Student: The target is the ribonuclease VapC from Actinomycetes: MTLIVDANVLVAVMNRKDKRHSEMQALLSARTDDFVVTPYVVAEVTYLLQKYAGAQAEIQFMEAVRDGVFREEFHPDDATRIIELMKQFASFPLGAADASVIAVAERLHVSDIATADQHFRAVRTAGLDYINVIP

The starting nanobody is: EVQLVESGGGLVQPGGSLRLSCAASGFNFGLHDMSWVRQAPGKGLEWIGRIDFLGDTDYNPSLQSLVTISRDNSKNTLYLQMNSLRAEDTATYYCARNLGDDEELLDYWGQGTTVTVSS

Predicted complex (target, then binder):
Amino acid sequence: MTLIVDANVLVAVMNRKDKRHSEMQALLSARTDDFVVTPYVVAEVTYLLQKYAGAQAEIQFMEAVRDGVFREEFHPDDATRIIELMKQFASFPLGAADASVIAVAERLHVSDIATADQHFRAVRTAGLDYINVIP
Amino acid sequence: EVQLVESGGGLVQPGGSLRLSCAASGFNFGLHDMSWVRQAPGKGLEWIGRIDFLGDTDYNPSLQSLVTISRDNSKNTLYLQMNSLRAEDTATYYCARNLGDDEELLDYWGQGTTVTVSS
């Protein structure tokens, strides 16, 4: 099974001071899925961890990516789909990082996304009938 | 299935050192807190310590100077380093997985590895 993980969940998991830290660790640790992140999400998480949790948390996150706890998924052609999604949802707006999550979900045929952003439930694209938002 | 397999036990002389390993499989090891527990012959279970998935440790105060817990998430392996071993450290040593971040709840256990400290 594959679960695509959005930045807000990862920040909570990697920052011990986040009020949702224990909740998000429990959420992910209860699963046996292959956890997938996009490079856009990785960049956002590293920025937010350095800003709110410090360099140690940022380093620990990159160690988790290196160690395969979170598998970074990227294809050169994803940028084309990301742009299409950003244009389609311009009135949202849909940012590049959120669009990358959807683009990879479509390419991998994955409907399960871990995010605190319930607005992912409303996204409908030609590549996915629905998004199952977790939690 | 979840599996925890300890290794590295054996006979060691007093004052010696020993490193135990625990190979984990069947779950996302890098997101779980892990514990070491021991049981001396004829005695109850004694908690040694815990390491969270981010690498921070918490030890039984009576053992803190004698033990170091570490992990290598790229190898799905938990370690227990023991130094200055004494006869009272003779025990079966168990690797266990914590349920969430709860220090007291251990949901899966290995079969244990036996350490005998004897001259």
């Amino acid at each position: 099974m594959t679960l695509i993980v959005d930045a807000n969940v990862l920040v909570a998991v990697m920052n011990r001071k986040d009020k949702r830290h224990s909740e998000m660790q429990a959420l992910l640790s209860a699963r046996t899925d292959d956890f997938v992140v996009t490079p856009y999400v990785v960049a956002e998480v590293t920025y937010l961890l350095q800003k709110y949790a410090g360099a140690q948390a940022e380093i620990q996150f990159m160690e988790a990516v290196r160690d395969g706890v979170f598998r970074e998924e990227f294809h050169p052609d994803d940028a084309t789909r990301i742009i299409e999604l950003m244009k389609q949802f311009a009135s949202f707006p849909l940012g590049a990082a959120d669009a990358s999550v959807i683009a990879v979900a479509e390419r991998l045929h994955v409907s399960d996304i871990a995010t605190a952003d319930q607005h992912f439930r409303a996204v409908r694209t030609a590549g996915l009938d629905y998004i199952n938002v977790i939690p | 299935e979840v599996q925890l397999v300890e290794s590295g036990g054996g006979l060691v002389q007093p004052g010696g050192s020993l490193r135990l390993s625990c190979a984990a499989s069947g779950f996302n090891f890098g997101l779980h807190d892990m514990s070491w527990v021991r049981q001396a012959p004829g005695k109850g279970l004694e908690w040694i310590g815990r390491i969270d998935f981010l690498g921070d440790t918490d030890y039984n105060p009576s053992l803190q100077s004698l033990v170091t817990i570490s992990r290598d998430n790229s190898k799905n392996t938990l370690y227990l380093q023991m130094n200055s071993l004494r006869a009272e450290d003779t025990a079966t040593y168990y690797c266990a997985r914590n349920l969430g971040d709860d220090e007291e709840l251990l949901d899966y256990w290995g079969q244990g590895t036996t350490v005998t400290v004897s001259s």

How does it sit on the target?

Tutor: All structures and outcomes here are computed predictions, not laboratory measurements. In the binder's CDR1 loop, Leu31 rests against target Leu28, Ser29, Phe35 and Val69, while binder His32 and Asp33 hydrogen-bond to the target's Ser29 backbone and Gln25, respectively. In CDR2, Phe53 lies against target Val13, His21 and Gln25, and Leu54 against target Met14 and Arg16. Binder Asp52 and Asp56 form salt bridges with that arginine.

Student: Each step alters the best binder so far, the template. What do N28L and H32S do?

Tutor: The variant ranks far worse and is set aside. Binder Asn28 only grazes the target, whereas His32 bonds to target Ser29, which a short serine may not reach. No reliable bound structure emerges, so that remains an inference.

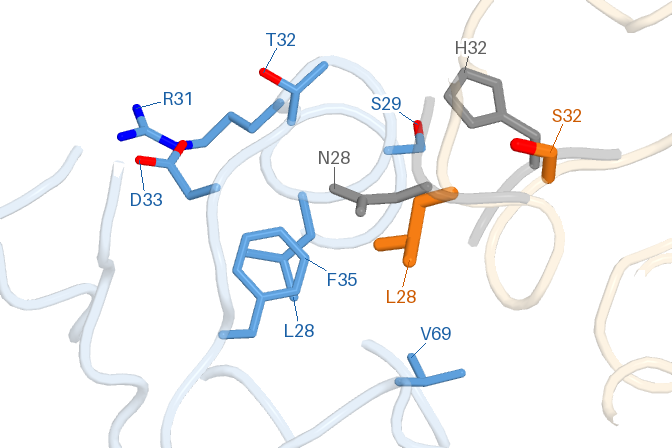
N28L and H32S near target Ser29, Arg31 and Phe35, with old side chains gray, new ones orange and target residues blue. In every panel, a dashed line is a polar contact in that particular model; some don't hold up in repeat predictions, and the text doesn't count them.

Student: What about G100P and E103K in CDR3?

Tutor: Predicted binding is improved, and this becomes the template. Binder Gly100 has no lasting contact, but proline leans on target Ala26 and may also stiffen the loop. Binder position 103 has no steady partner before or after, though its charge reversal could still contribute.

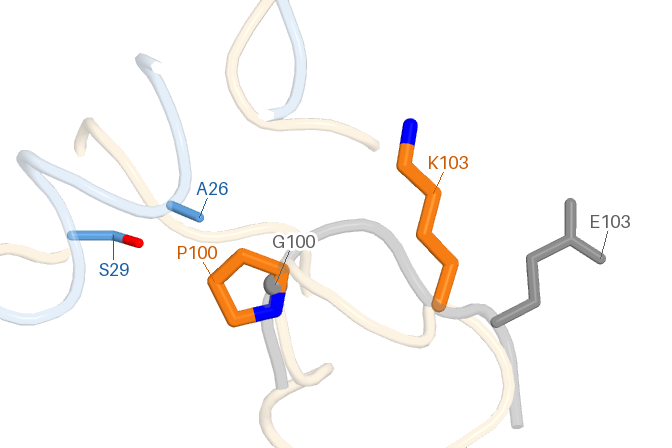
G100P and E103K with target Ala26 and Ser29.

Student: And F53T with L54E?

Tutor: Predicted affinity is far lower, so the template stays. The variant cannot be placed with confidence. Both substitutions put polar groups where hydrophobic ones cover target Val13 and Met14, which probably suits that surface poorly.

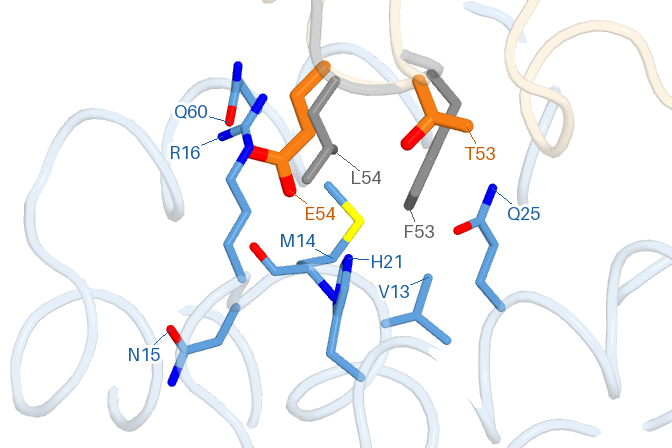
F53T and L54E laid onto the template's pose, near target Val13, Met14, Arg16 and His21.

Student: How do G55R and D102N fare?

Tutor: Predicted binding is essentially unchanged, and neither is kept. Binder Gly55 only brushes target Arg16, while arginine forms salt bridges with target Glu63 and Asp67. It also approaches target Arg66, where repulsion may cancel the gain. Binder position 102 has no steady contact either way.

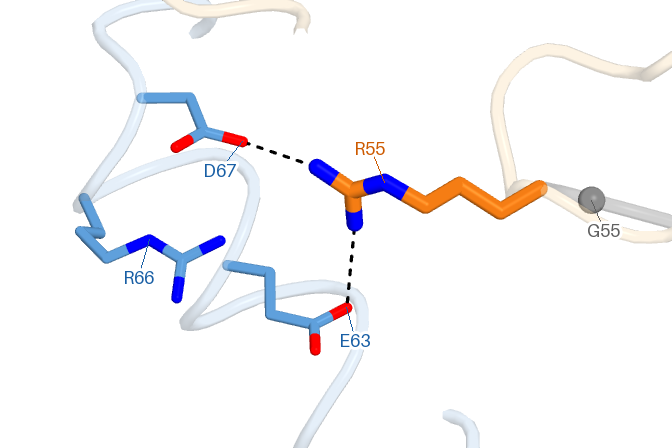
G55R with target Glu63, Arg66 and Asp67.

Student: What happens with N28F and G30I?

Tutor: The pair is computed to be strongly unfavorable and is dropped. Binder Asn28 and Gly30 both skim target Val69. Bulkier residues might crowd this edge or reshape the loop, but there is no dependable pose to confirm it.

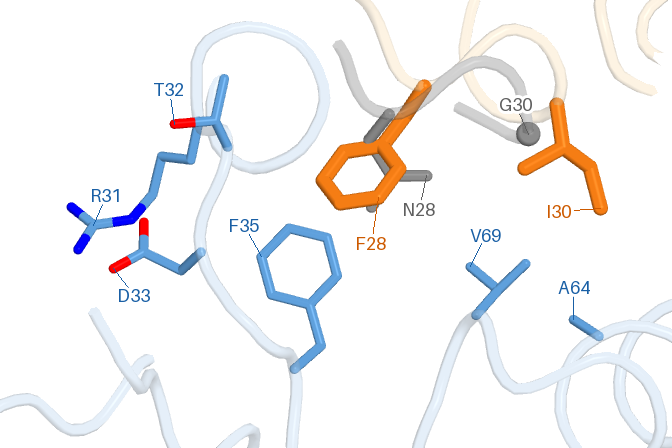
N28F and G30I near target Phe35 and Val69.

Student: And L54E with D101V?

Tutor: This step ranks far worse, leaving the template as it is. Binder Asp101 hardly touches target Ala26, while Leu54 nestles against target Met14 and Arg16. Glutamate might seem a good partner for arginine, yet both variants carrying it lack a reliable pose, suggesting that nonpolar contact matters more here.

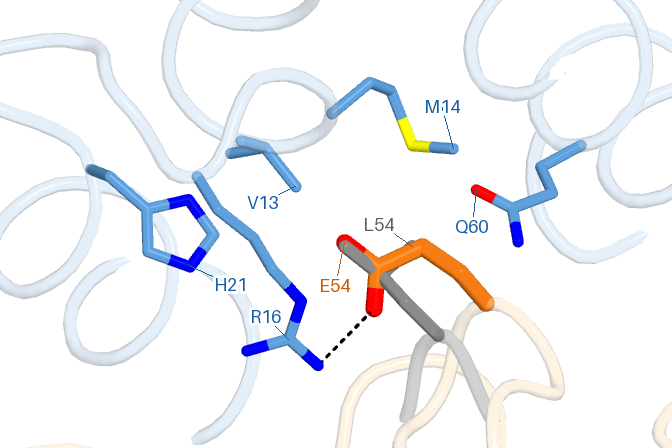
L54E with target Met14, Arg16 and Gln60.

Student: What does N28F do alongside H32L?

Tutor: Predicted binding is greatly reduced, and neither carries forward. Leucine's side chain cannot replace the hydrogen bond from binder His32 to target Ser29. With the placement uncertain, though, the ring replacing the lightly engaged binder Asn28 could equally be responsible.

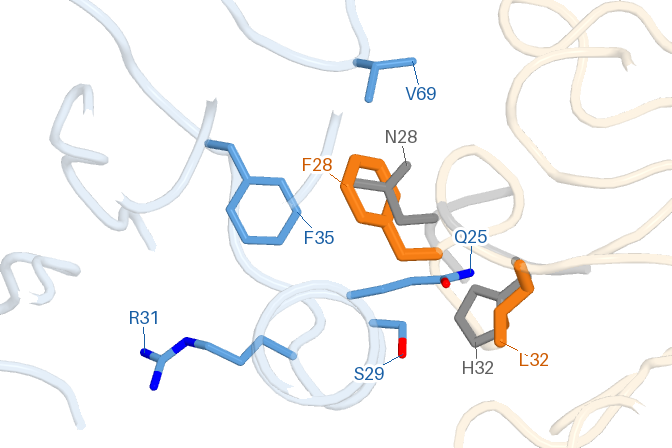
N28F and H32L near target Ser29, Phe35 and Val69.

Student: How about N28W and L54W?

Tutor: They rank far worse, so the template holds. Tryptophan is hydrophobic but may be too large, either for the leucine's place by target Met14 or for the asparagine's by target Phe35. No trustworthy pose is available to settle which.

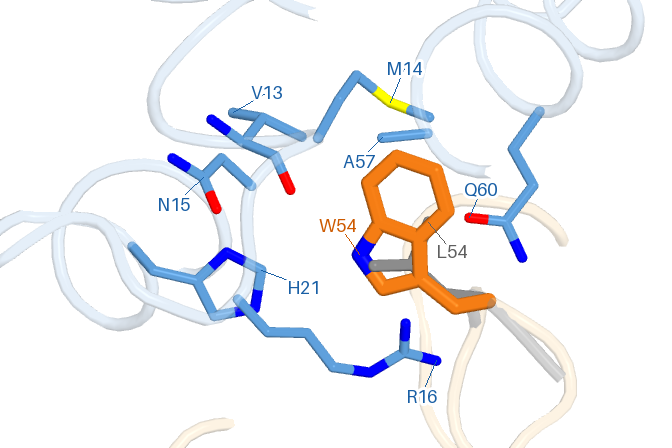
L54W laid onto the template's pose, near target Met14, Arg16 and Gln60.

Student: What comes of L31M and F53L?

Tutor: Predicted affinity is higher, and both enter the template. Flexible binder Met31 keeps most of leucine's contacts, giving up target Val69 but reaching Val13 and Phe70. Binder Asn28 also gains hydrogen bonds to the backbone of target Arg31 and Asp33. Binder Leu53 retains only target Gln25, so methionine seems the likelier contributor, although the step does not separate them.

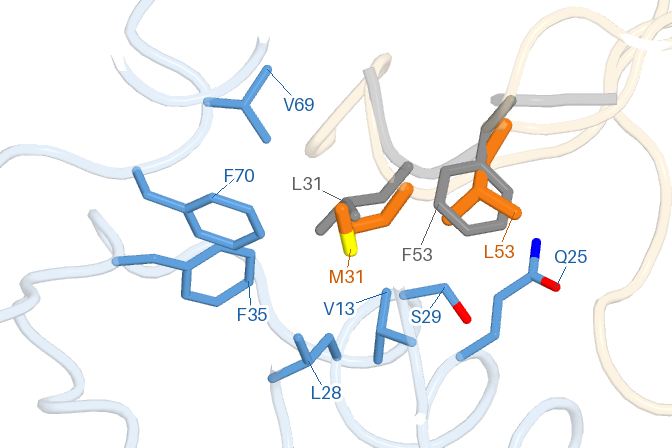
L31M and F53L with target Val13, Gln25, Phe35 and Phe70.

Student: And L53F with L99S?

Tutor: This is computed to be favorable and becomes the template. The restored ring regains target Val13 and His21, plausibly covering that patch better than leucine. Meanwhile binder Met31 loses target Val13, and binder Pro100 loses target Ala26. Binder position 99 has no steady contact in either form, though an indirect effect is possible.

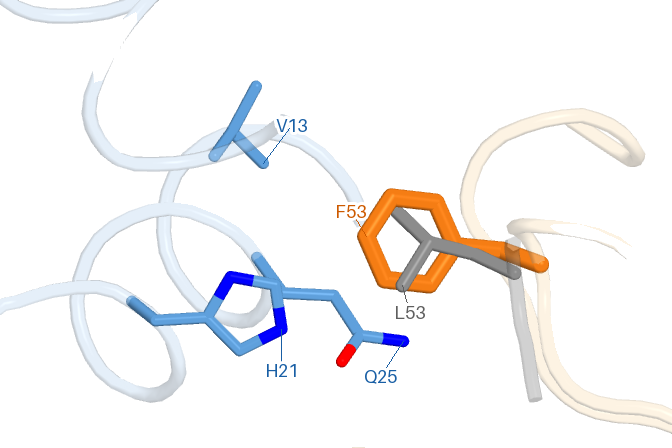
L53F with target Val13, His21 and Gln25.

Student: What about N28R and L54Q?

Tutor: Predicted binding is reduced, and the pair is not kept. Binder Gln54 holds leucine's contacts and adds hydrogen bonds to target Arg16 and the Met14 backbone. Binder Arg28 bonds to the backbone of target Val69 instead of Arg31 and Asp33, and binder His32 loses its bond to target Ser29. Those losses, or the cost of stripping water from glutamine, may outweigh the new bonds.

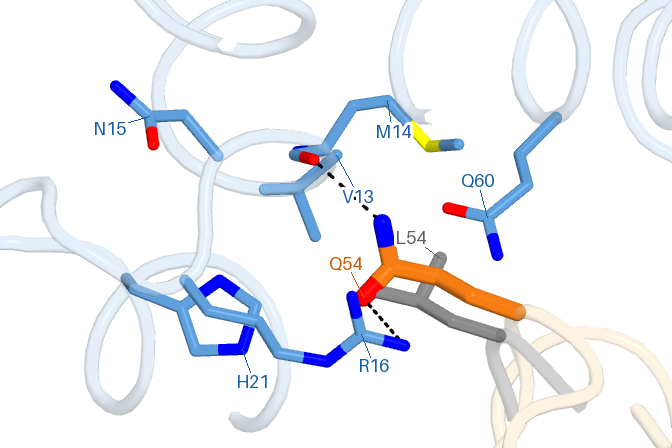
L54Q with target Met14, Arg16 and Gln60.

Student: How do G30L and D56T compare with the template?

Tutor: They rank far worse and are discarded. Binder Thr56 offers target Arg16 a hydrogen bond in place of a salt bridge, probably a weaker attraction. Binder Leu30, like glycine, only skims target Val69, while its CDR1 neighbors Asn28 and Met31 lose contacts, suggesting a disturbed loop.

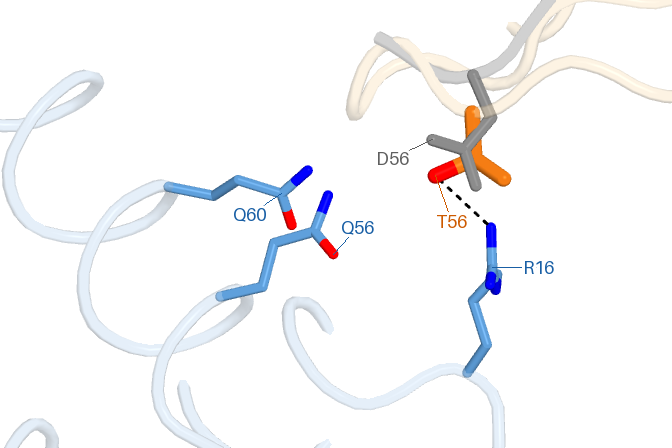
D56T with target Arg16, Gln56 and Gln60.

Student: And G30A with F53T?

Tutor: Predicted affinity is much lower, so the template stands. Binder Ala30 now rests on target Val69, but Thr53 lacks the ring's contacts with target Val13 and His21. Threonine is probably too small there, though alanine may also restrict a backbone shape that glycine allows.

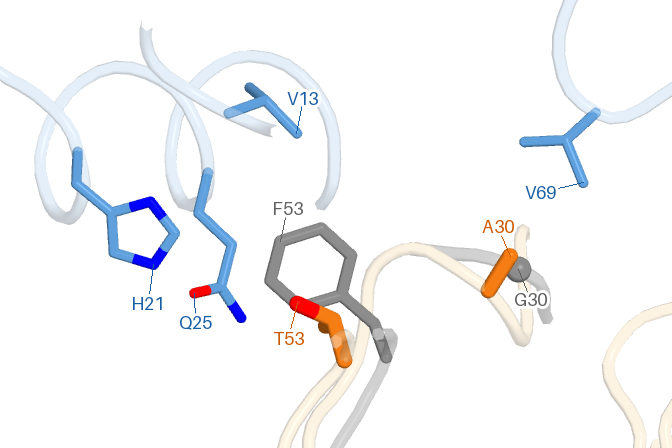
G30A and F53T with target Val13, His21, Gln25 and Val69.

Student: What do F53L and L54T give?

Tutor: The variant ranks worse and is not adopted. Binder Leu53 again reaches only target Gln25. Binder Thr54 keeps target Met14 and its backbone bond to target Gln60 but loses Arg16. Both smaller side chains seem to cover less of the target.

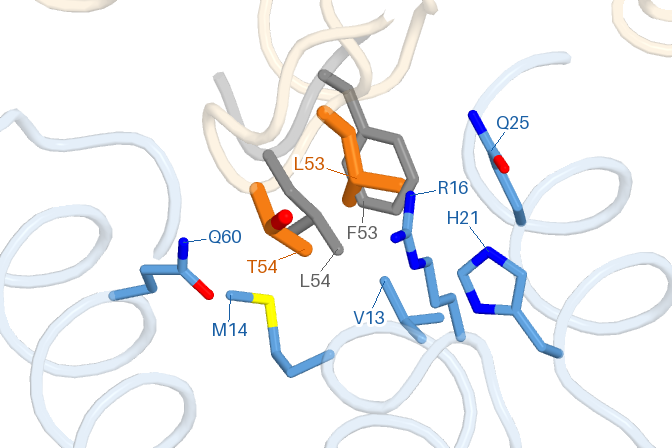
F53L and L54T with target Val13, Met14, Arg16 and Gln25.

Student: What about D33N and F53D?

Tutor: These substitutions are computed to be highly unfavorable, and neither stays. Aspartate puts a charge where the ring meets nonpolar target Val13, and asparagine may alter the hydrogen bond from binder Asp33 to target Gln25. Without a credible pose, both explanations are tentative.

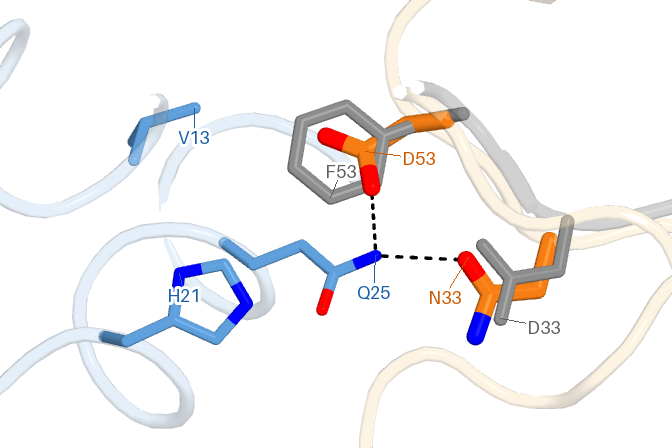
D33N and F53D near target Val13, His21 and Gln25.

Student: Which design ranks best overall?

Tutor: The one carrying L31M, L99S, G100P and E103K: EVQLVESGGGLVQPGGSLRLSCAASGFNFGMHDMSWVRQAPGKGLEWIGRIDFLGDTDYNPSLQSLVTISRDNSKNTLYLQMNSLRAEDTATYYCARNSPDDKELLDYWGQGTTVTVSS

It ranks far better than the start, and its interface is predicted with moderate confidence.

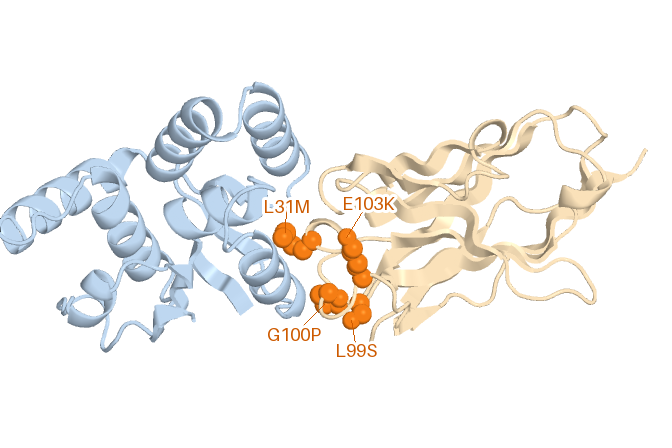
The whole final complex, with the target pale blue, the binder pale orange and side chains that differ from the start as orange spheres.

Student: So what does this target want from a binder?

Tutor: The predictions favor an interface carried by CDR1 and CDR2, with hydrophobic side chains of fitting size: binder Met31 against target Leu28, Phe35 and Phe70, an aromatic Phe53 over target Val13 and His21, and an aliphatic Leu54 by target Met14 and Arg16. Around them, acidic binder Asp52 and Asp56 pair with target Arg16, binder Asn28 and His32 hydrogen-bond to the target's backbone, and binder Asp33 bonds to target Gln25. The CDR3 substitutions end up without steady contacts, so their role is unexplained.

The predictions disfavor variants with larger residues at binder positions 28 and 30, small polar ones at 53, polar or very bulky ones at 54, or replacements for His32, Asp33 or Asp56. Because the substitutions come in pairs, each single-position preference is an inference.